# Interface edits in an antibody Fv designed against small nuclear ribonucleoprotein G

## The starting design

The starting design is an antibody Fv that has no well-defined position on its target, small nuclear ribonucleoprotein G from Boreoeutheria. All structures and effects described here are computed predictions, with no laboratory measurement behind them.

Target sequence: MSKAHPPELKKFMDKKLSLKLNGGRHVQGILRGFDPFMNLVIDECVEMANSGQQNNIGMVVIRGNSIIMLEALERV

Starting design: VH: QVQLVQSGAEVKKPGASVKVSCKASGYGLRFAYINWVRQAPGQGLEWMGEIYFVLGSPYYDEKFQGRVTMTRDTSISTAYMELSRLRSDDTAVYYCARDKGRNGDGFAYWGQGTTVTVSS VL: DIQMTQSPSFLSASVGDRVTITCRASQSIEDFLAWYQQKPEKAPKRLIYKASNLDSGVPSRFSGSGSGTEFTLTISSLQPEDFATYYCQQGYIFPLTFGQGTKLEIK

Predicted starting complex, target first:
């Protein structure tokens, strides 16, 4: 099983990202690291509710298999 | 400022194991990727693998898979590399190293190195 | 795996000379290339990151250039303390790999 880092994630280090997750969840935060299984450490994480409510949830680990979409909110 | 201090030199017989430690001082290892690199006498640098300190997730060069284990202890800001079933061509200086910016920039900080000698 | 090949493997030069060391990757590594200096019995010291950015505290006579598959390290005017072994290293994909090294000796 290959566990190499994808080159694209290295470019996103310390950049603010938007993540669409399973179950309709949407979060934003700063990429601080990742592992070979695409688990991400996101700092200053904010959960975005459909209502427009924003919940600060701090530093979180996002499981790679929970990510539907990942987009940089800053130039890479 | 970051300092990486490694455990002392080791002399081992073939078939034994060695465990080298790498302790960070000053700024901790919270977001660090700790890499292990070795250098046999008179030879170049050989990357062995890395561990992401926060998650404890190692990635090994295939040539060491099955013989190397990289771990860490977050409470004492220390990473470890253990190499088993040692043979004479494992004689080398073993370094821990880390990237300052975590973005593929190579290694800004290096430990002082740990000499491991494997001889009968 | 990405093979990194340095040339020359050995270089003999005099104080004051301009020297150039090249590093070639077996496939594109964009600009994820670092250069290190290593003196006997010492850990390597990073000189250049991202192909062309000089580390803090590194003398301005050192410079790096290149992208893709071909990279160079240049020392514009050799000083006595520059006699060492130099390595390139790609940080693009695992396994991370180093060039075989270039030993720079005094003539």
């Amino acid at each position: 099983m290959s566990k190499a880092h994808p080159p694209e994630l290295k470019k996103f280090m310390d950049k603010k990202l938007s993540l669409k997750l399973n179950g309709g969840r949407h979060v934003q935060g700063i990429l601080r690291g990742f592992d070979p299984f695409m688990n991400l450490v996101i700092d200053e994480c904010v959960e975005m509710a459909n209502s427009g409510q924003q919940n600060n949830i701090g530093m979180v680990v996002i499981r790679g298999n929970s990510i539907i979409m990942l987009e940089a909110l800053e130039r890479v | 400022q970051v300092q990486l201090v490694q455990s002392g030199a080791e002399v081992k017989k073939p078939g034994a194991s060695v465990k080298v430690s790498c302790k960070a001082s000053g700024y901790g290892l919270r977001f660090a990727y700790i890499n292990w690199v070795r250098q046999a006498p008179g030879q170049g640098l050989e990357w062995m693998g890395e561990i992401y300190f926060v998650l404890g997730s190692p990635y090994y060069d295939e040539k060491f898979q099955g013989r190397v284990t990289m771990t860490r202890d977050t409470s004492i800001s220390t990473a470890y590399m253990e190499l088993s079933r040692l043979r004479s061509d494992d004689t080398a200086v073993y370094y821990c190293a880390r990237d300052k910016g975590r973005n593929g920039d190579g290694f800004a900080y290096w430990g002082q190195g740990t000499t491991v000698t494997v001889s009968s | 795996d990405i093979q990194m090949t340095q040339s020359p493997s050995f270089l003999s030069a005099s104080v004051g000379d301009r020297v150039t060391i090249t590093c070639r990757a077996s496939q594109s590594i964009e600009d994820f290339l670092a250069w290190y200096q290593q003196k006997p019995e010492k850990a390597p010291k990073r000189l250049i990151y991202k192909a062309s950015n000089l580390d803090s505290g590194v003398p301005s006579r050192f410079s790096g250039s290149g992208s893709g598959t071909e990279f160079t390290l240049t020392i514009s005017s050799l000083q006595p303390e520059d006699f060492a072994t130099y390595y390139c290293q790609q940080g693009y994909i695992f396994p991370l790999t180093f060039g075989q090294g270039t030993k720079l000796e005094i003539k």

Binder residues are marked VH or VL and numbered sequentially along each chain, without an antibody numbering scheme. Each new design is made from, and compared with, the working design, meaning the best one up to that point.

## CDR-H2, CDR-H3 and CDR-L3

Design 1 carries VH E50R in CDR-H2 and is expected to reduce affinity. The edit reverses a charge, but neither version of the Fv is placed reliably enough for contacts to explain the loss. VH Glu50 stays.

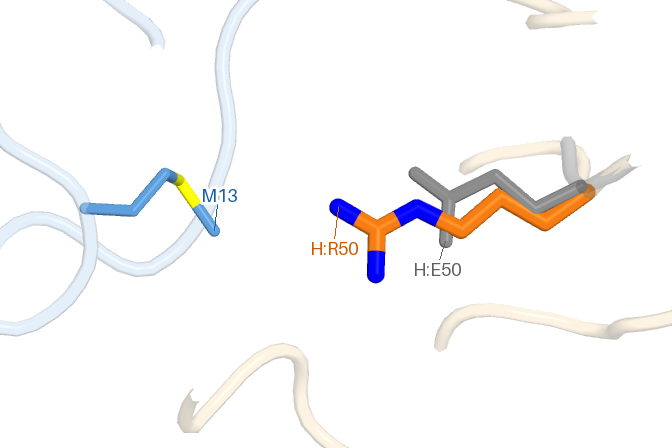
VH E50R near target Met13, with the earlier binder laid onto the new pose, the old side chain gray, the new one orange and target residues blue. The close-ups each come from a single predicted structure, whose polar contacts are dashed; some don't hold up in repeat predictions, and the text doesn't count them.

In design 2, VL Y92F in CDR-L3 leaves predicted affinity essentially unchanged. The side chain keeps its ring and loses its hydroxyl, and the placement of the Fv remains uncertain. The edit is not carried forward.

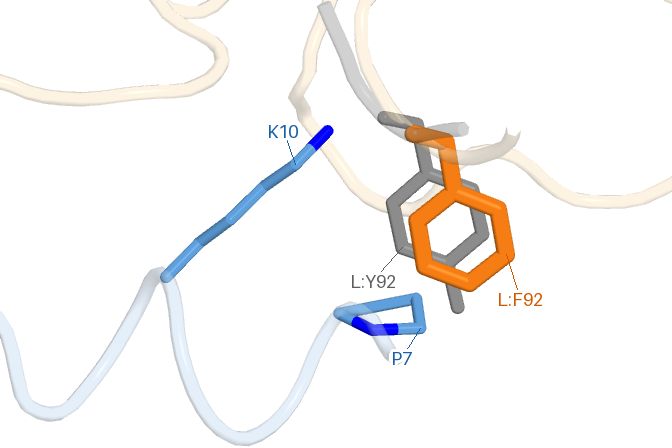
VL Y92F with target Pro7 and Lys10.

Design 3 pairs VH Y52N with VH R102G, a combination expected to reduce affinity. It removes an aromatic ring from CDR-H2 and a positive charge from CDR-H3. With no dependable structure before or after, the loss cannot be traced to either edit, and the starting sequence remains the working design.

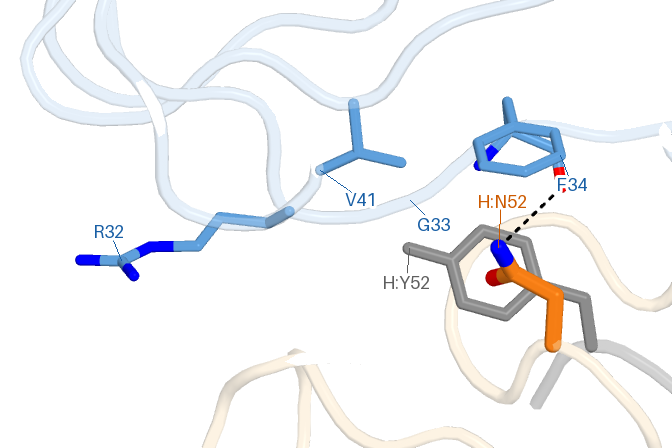
VH Y52N with target Arg32, Gly33, Phe34 and Val41.

Design 4 combines VH P58T and VL G91Q and is expected to enhance affinity. The Fv now takes a defined position. VL Gln91 in CDR-L3 hydrogen-bonds through its backbone to Lys10 in the target's helix, while VH Thr58 in CDR-H2 grazes target Pro36. Replacing a proline and a glycine alters the shapes these loops can adopt, which may matter more than the new side chains' contacts. This comparison does not separate the edits, and both enter the working design.

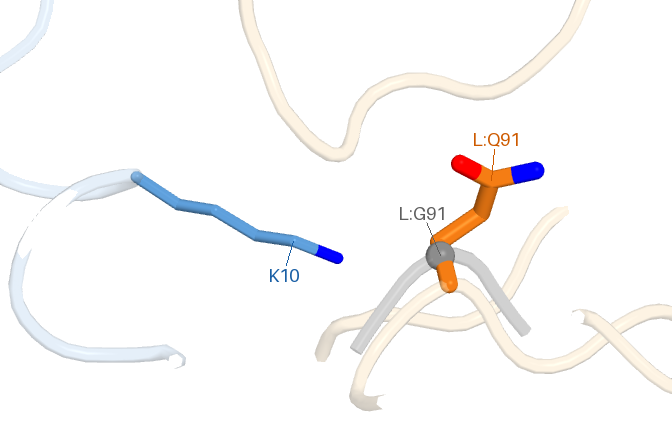
VL G91Q with target Lys10.

Design 5 repeats VH E50R on this new background, where it is expected to reduce affinity sharply. VH Glu50 has no persistent contact with the target, yet with arginine the Fv loses its defined position. No lost bond accounts for this. Since the edit is unfavorable on both backgrounds, a long, positive side chain may disturb the neighboring loops or suit the target's lysine-bearing helix poorly. The glutamate is retained.

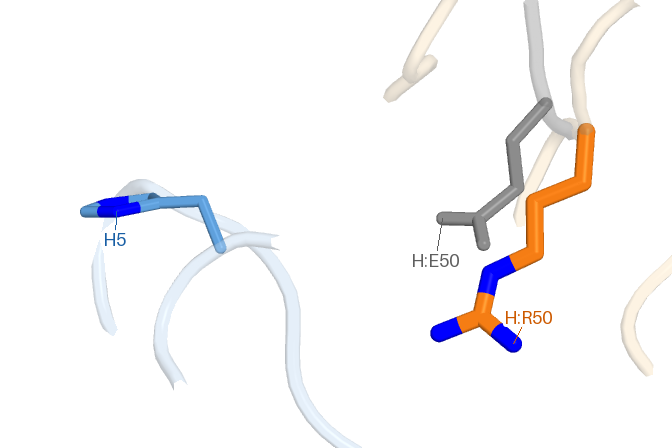
VH E50R with target His5.

Design 6, with VH Y52K and VH N103D, is expected to reduce affinity greatly. In the working design, VH Tyr52 lies against Gly33, Phe34 and Val41 on the target's strands, and VH Asn103 rests on target Met13. The edits bring charges to these largely nonpolar contacts, and no reliable pose remains. The cost of stripping water from either charge is a plausible cause. Neither edit is kept.

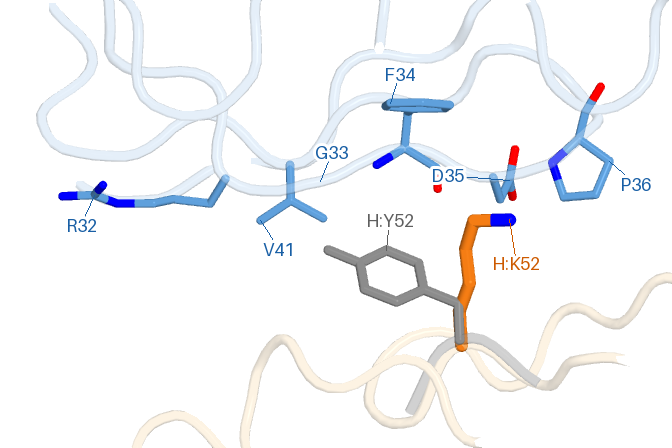
VH Y52K laid onto the earlier pose, with target residues including Gly33, Phe34 and Val41.

In design 7, VH S57D and VH G101L together are expected to reduce affinity markedly. VH Ser57 sits against target Asp35 and hydrogen-bonds to it, so an aspartate would bring like charges together. VH Gly101 only brushes target Met13, and leucine may crowd that spot or restrict CDR-H3. Either change could explain why the placement becomes uncertain, and both are discarded.

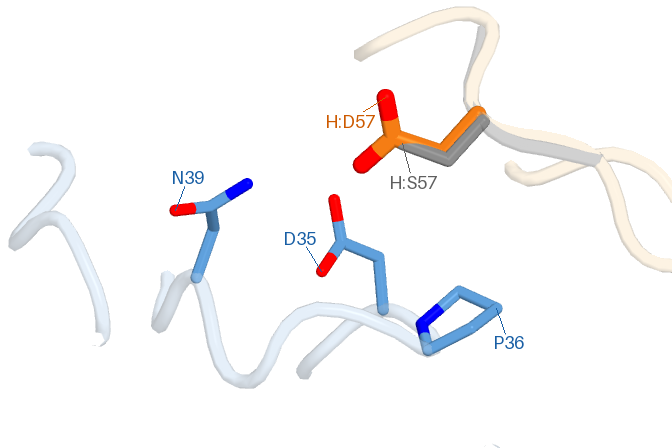
VH S57D laid onto the earlier pose, with target Asp35, Pro36 and Asn39.

Design 8 makes VH R102G alone and is expected to enhance affinity. The arginine has no lasting partner on the target, whereas the glycine lightly touches target Lys10, Met13 and Phe34. Contacts also appear elsewhere: VH Phe31 meets target Val41, and VH Tyr52 hydrogen-bonds to the backbone of target Arg32. Removing a bulky, positive side chain probably lets the Fv settle closer. The result also suggests that VH Y52N is the liability in design 3, although the backgrounds differ. VH Gly102 joins the working design.

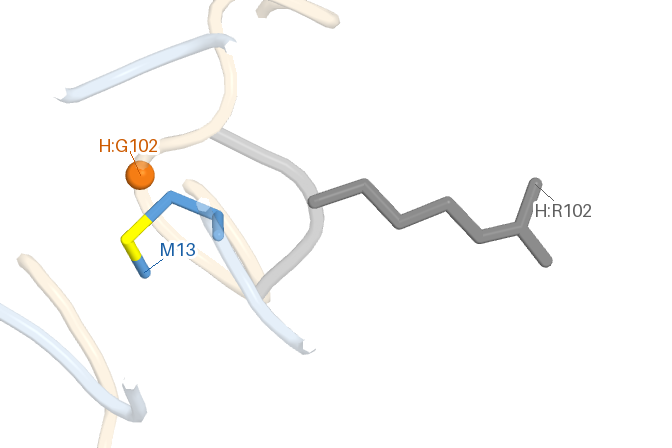
VH R102G near target Met13, with the earlier binder laid onto the new pose.

## Side chains facing the target's strands

Design 9 introduces VH Y33L in CDR-H1, which is expected to reduce affinity substantially. VH Tyr33 hydrogen-bonds to the backbone of target Phe34, and with leucine the Fv has no settled position. Leucine is shorter and lacks a hydroxyl, so the missing bond is a likely cause, though loss of the ring may also count. The tyrosine stays.

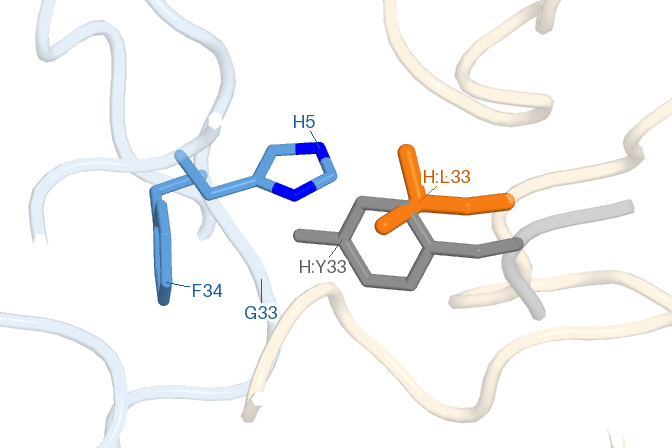
VH Y33L with target His5, Gly33 and Phe34.

For design 10, which joins VH Y52L to VL Q91A, a large reduction in affinity is expected. Beforehand, VH Tyr52 covers target Gly33, Phe34 and Val41 and bonds to the Arg32 backbone, while the VL Gln91 backbone bonds to target Lys10. Afterward, no contacts can be assigned with confidence. Alanine could in principle keep a backbone bond, and branched leucine may fit the strands less well than a flat ring, but the effects are not separable. The working design is unchanged.

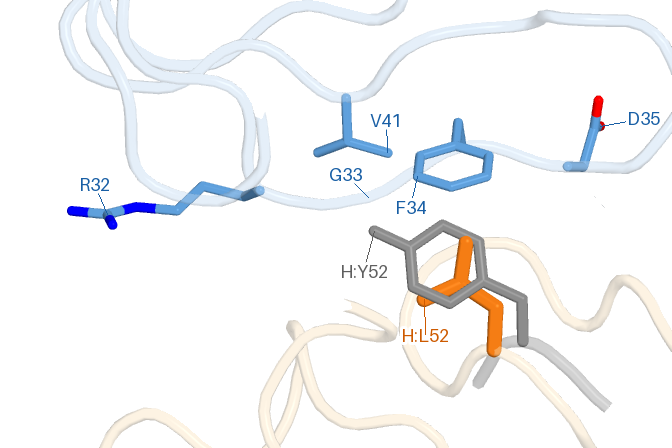
VH Y52L with target Arg32, Gly33, Phe34, Asp35 and Val41.

Design 11 carries VH L55W and VL Y92W and is expected to reduce affinity severely. VH Leu55 nestles among target Asp35, Val41 and Val61, and VL Tyr92 leans on target Pro7. With tryptophans at these positions the pose becomes indeterminate, suggesting that at least one site cannot accommodate the larger ring system. Both edits are dropped.

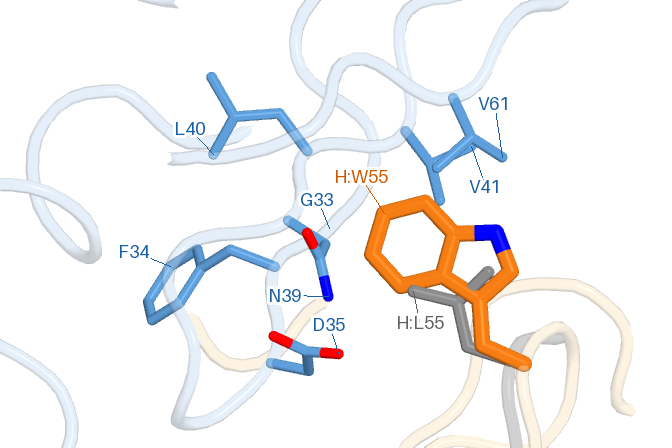
VH L55W laid onto the earlier pose, with target residues including Asp35, Val41 and Val61.

In design 12, VH F31A is expected to reduce affinity by a wide margin. VH Phe31 in CDR-H1 lies across target Arg32, Val41 and Met59, whose side chains offer hydrocarbon surface to its ring. Alanine's methyl group is probably too small to span this patch, and the Fv is no longer reliably placed. The phenylalanine remains.

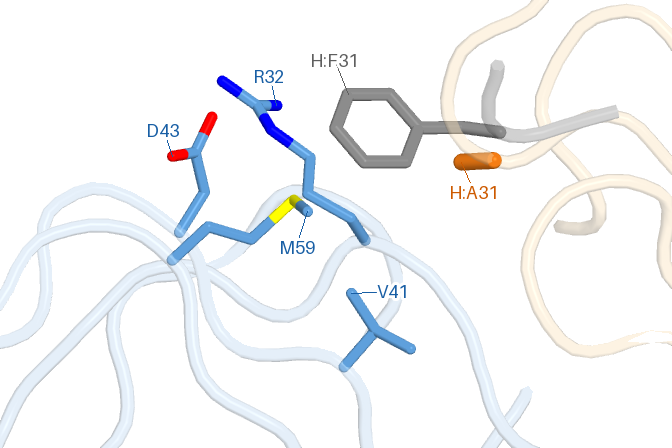
VH F31A laid onto the earlier pose, with target Arg32, Val41, Asp43 and Met59.

## The target's helix and the neighboring strands

Design 13 places VL E30W in CDR-L1 and is expected to reduce affinity. VL Glu30 forms a salt bridge with target Lys11, which tryptophan merely skims. Across the interface, VH Arg30 gains contact with target Met59 while VH Phe31 loses target Val41. The charge pair appears to be worth more here than added aromatic surface, and the glutamate is kept.

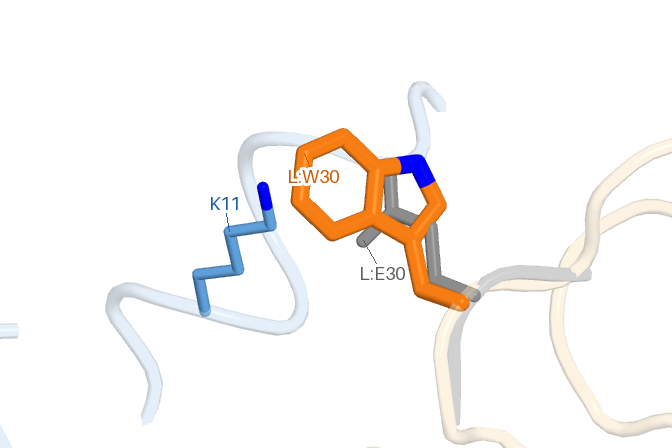
VL E30W with target Lys11.

Design 14, carrying VH Y52F, is expected to enhance affinity. Phenylalanine still lies against target Gly33, Phe34 and Val41 but gives up the hydrogen bond to the Arg32 backbone. The ring therefore seems to be the useful part, perhaps because Gly33 has no side chain and leaves a flat surface open to it. The contacts alone do not explain the gain, although the hydroxyl may cost more to remove from water than its bond repays. The edit is carried forward.

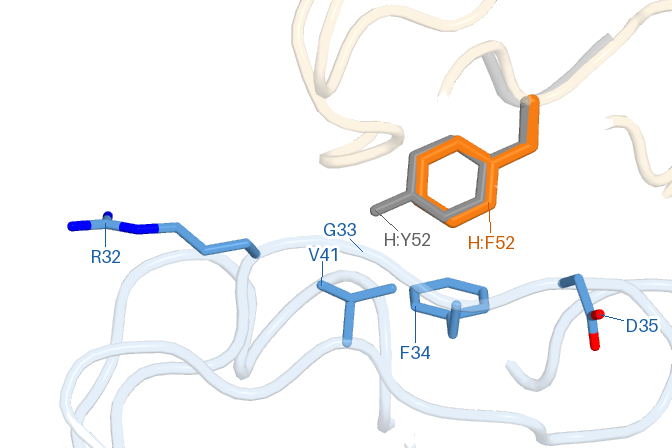
VH Y52F with target Arg32, Gly33, Phe34, Asp35 and Val41.

In design 15, VH R30K with VL L96Y is expected to enhance affinity. VH Lys30 rests on target Met59, as the arginine does before the edit, and preserves the positive charge. In CDR-L3, VL Leu96 scarcely reaches target Lys10, whereas the longer tyrosine hydrogen-bonds to it. That bond is a plausible source of the gain, but neither edit is tested alone. Both pass into the working design.

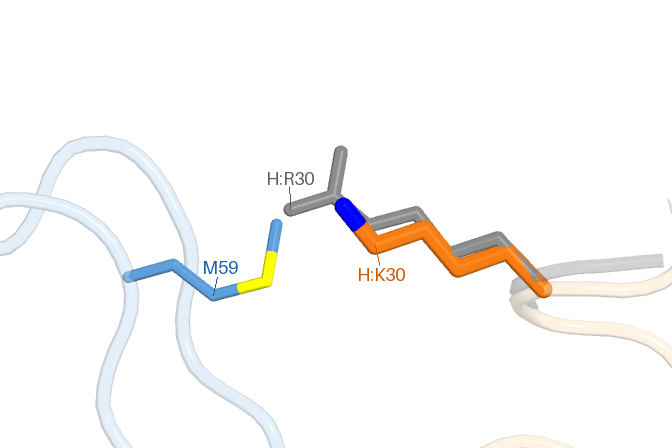
VH R30K with target Met59.

Design 16 restores a starting residue through VL Q91G and is expected to reduce affinity. The backbone hydrogen bond to target Lys10 survives, and VL Phe94 even gains contact with target Ala4 and His5, so the contacts do not account for the loss. Glycine may leave CDR-L3 more flexible and costlier to order on binding. VL Gln91 is retained, and this isolated reversal suggests that it contributes to the gain in design 4.

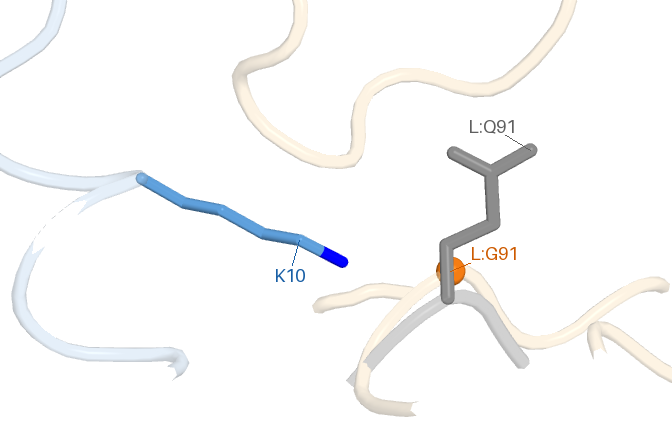
VL Q91G with target Lys10.

Design 17 combines VH F52K with VH G104Y and is expected to reduce affinity steeply. Lysine replaces the ring over target Gly33, Phe34 and Val41 with a flexible, charged chain. Tyrosine adds bulk to CDR-H3 where VH Gly104 just touches target Lys10. Either edit could cause the accompanying loss of a defined pose, and neither is adopted.

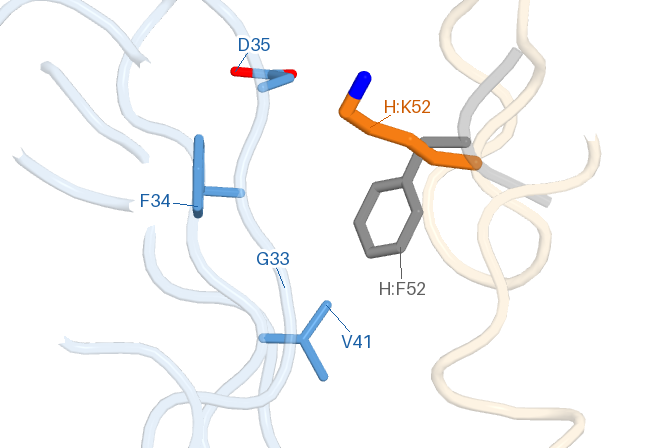
VH F52K with target Gly33, Phe34, Asp35 and Val41.

## The interface as a whole

The best design overall is design 15. It differs from the start by VH R30K, Y52F, P58T and R102G and by VL G91Q and L96Y. Together these edits are expected to enhance affinity greatly, although confidence in the modelled interface is only moderate.

Final design: VH: QVQLVQSGAEVKKPGASVKVSCKASGYGLKFAYINWVRQAPGQGLEWMGEIFFVLGSTYYDEKFQGRVTMTRDTSISTAYMELSRLRSDDTAVYYCARDKGGNGDGFAYWGQGTTVTVSS VL: DIQMTQSPSFLSASVGDRVTITCRASQSIEDFLAWYQQKPEKAPKRLIYKASNLDSGVPSRFSGSGSGTEFTLTISSLQPEDFATYYCQQQYIFPYTFGQGTKLEIK

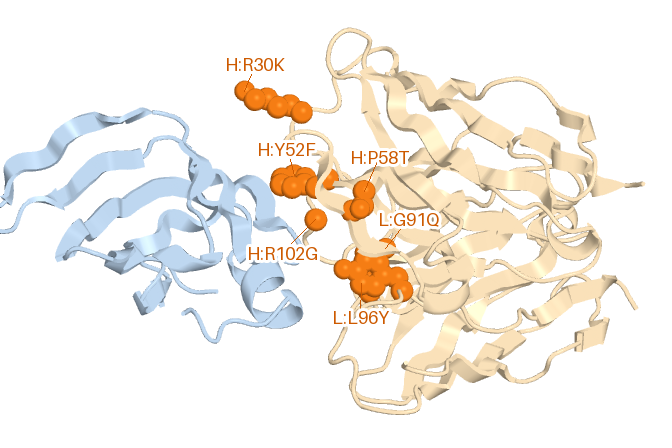
The final complex, with the target pale blue, the binder pale orange and side chains that differ from the start shown as orange spheres.

On the target's strands, the predictions favor a fitted nonpolar surface around Val41: an aromatic ring at VH 31, phenylalanine in preference to tyrosine at VH 52, and leucine retained at VH 55. Hydroxyl side chains supply the neighboring hydrogen bonds, from VH Tyr33 to the target's Phe34 backbone and from VH Ser57 to target Asp35. VH Lys30, Tyr59 and Asn103 meet the target's loop residues Met59, Pro36 and Met13, respectively.

On the target's helix, they favor polar partners for the lysines: an acidic side chain at VL 30 for Lys11, and VL Tyr96 and the backbone of VL Gln91 for Lys10. VL Phe32 lies against these lysines, while VL Tyr92 and Ile93 cover target Pro7. In CDR-H3, glycine is preferred to arginine at VH 102.

The predictions argue most directly against arginine at VH 50, alanine at VH 31, leucine at VH 33, tryptophan at VL 30 and glycine at VL 91. Less certainly, because the evidence comes from paired edits, they disfavor nonaromatic residues at VH 52, aspartate at VH 57 or 103, tryptophan at VH 55 or VL 92, and bulky replacements for the glycines at VH 101 and 104.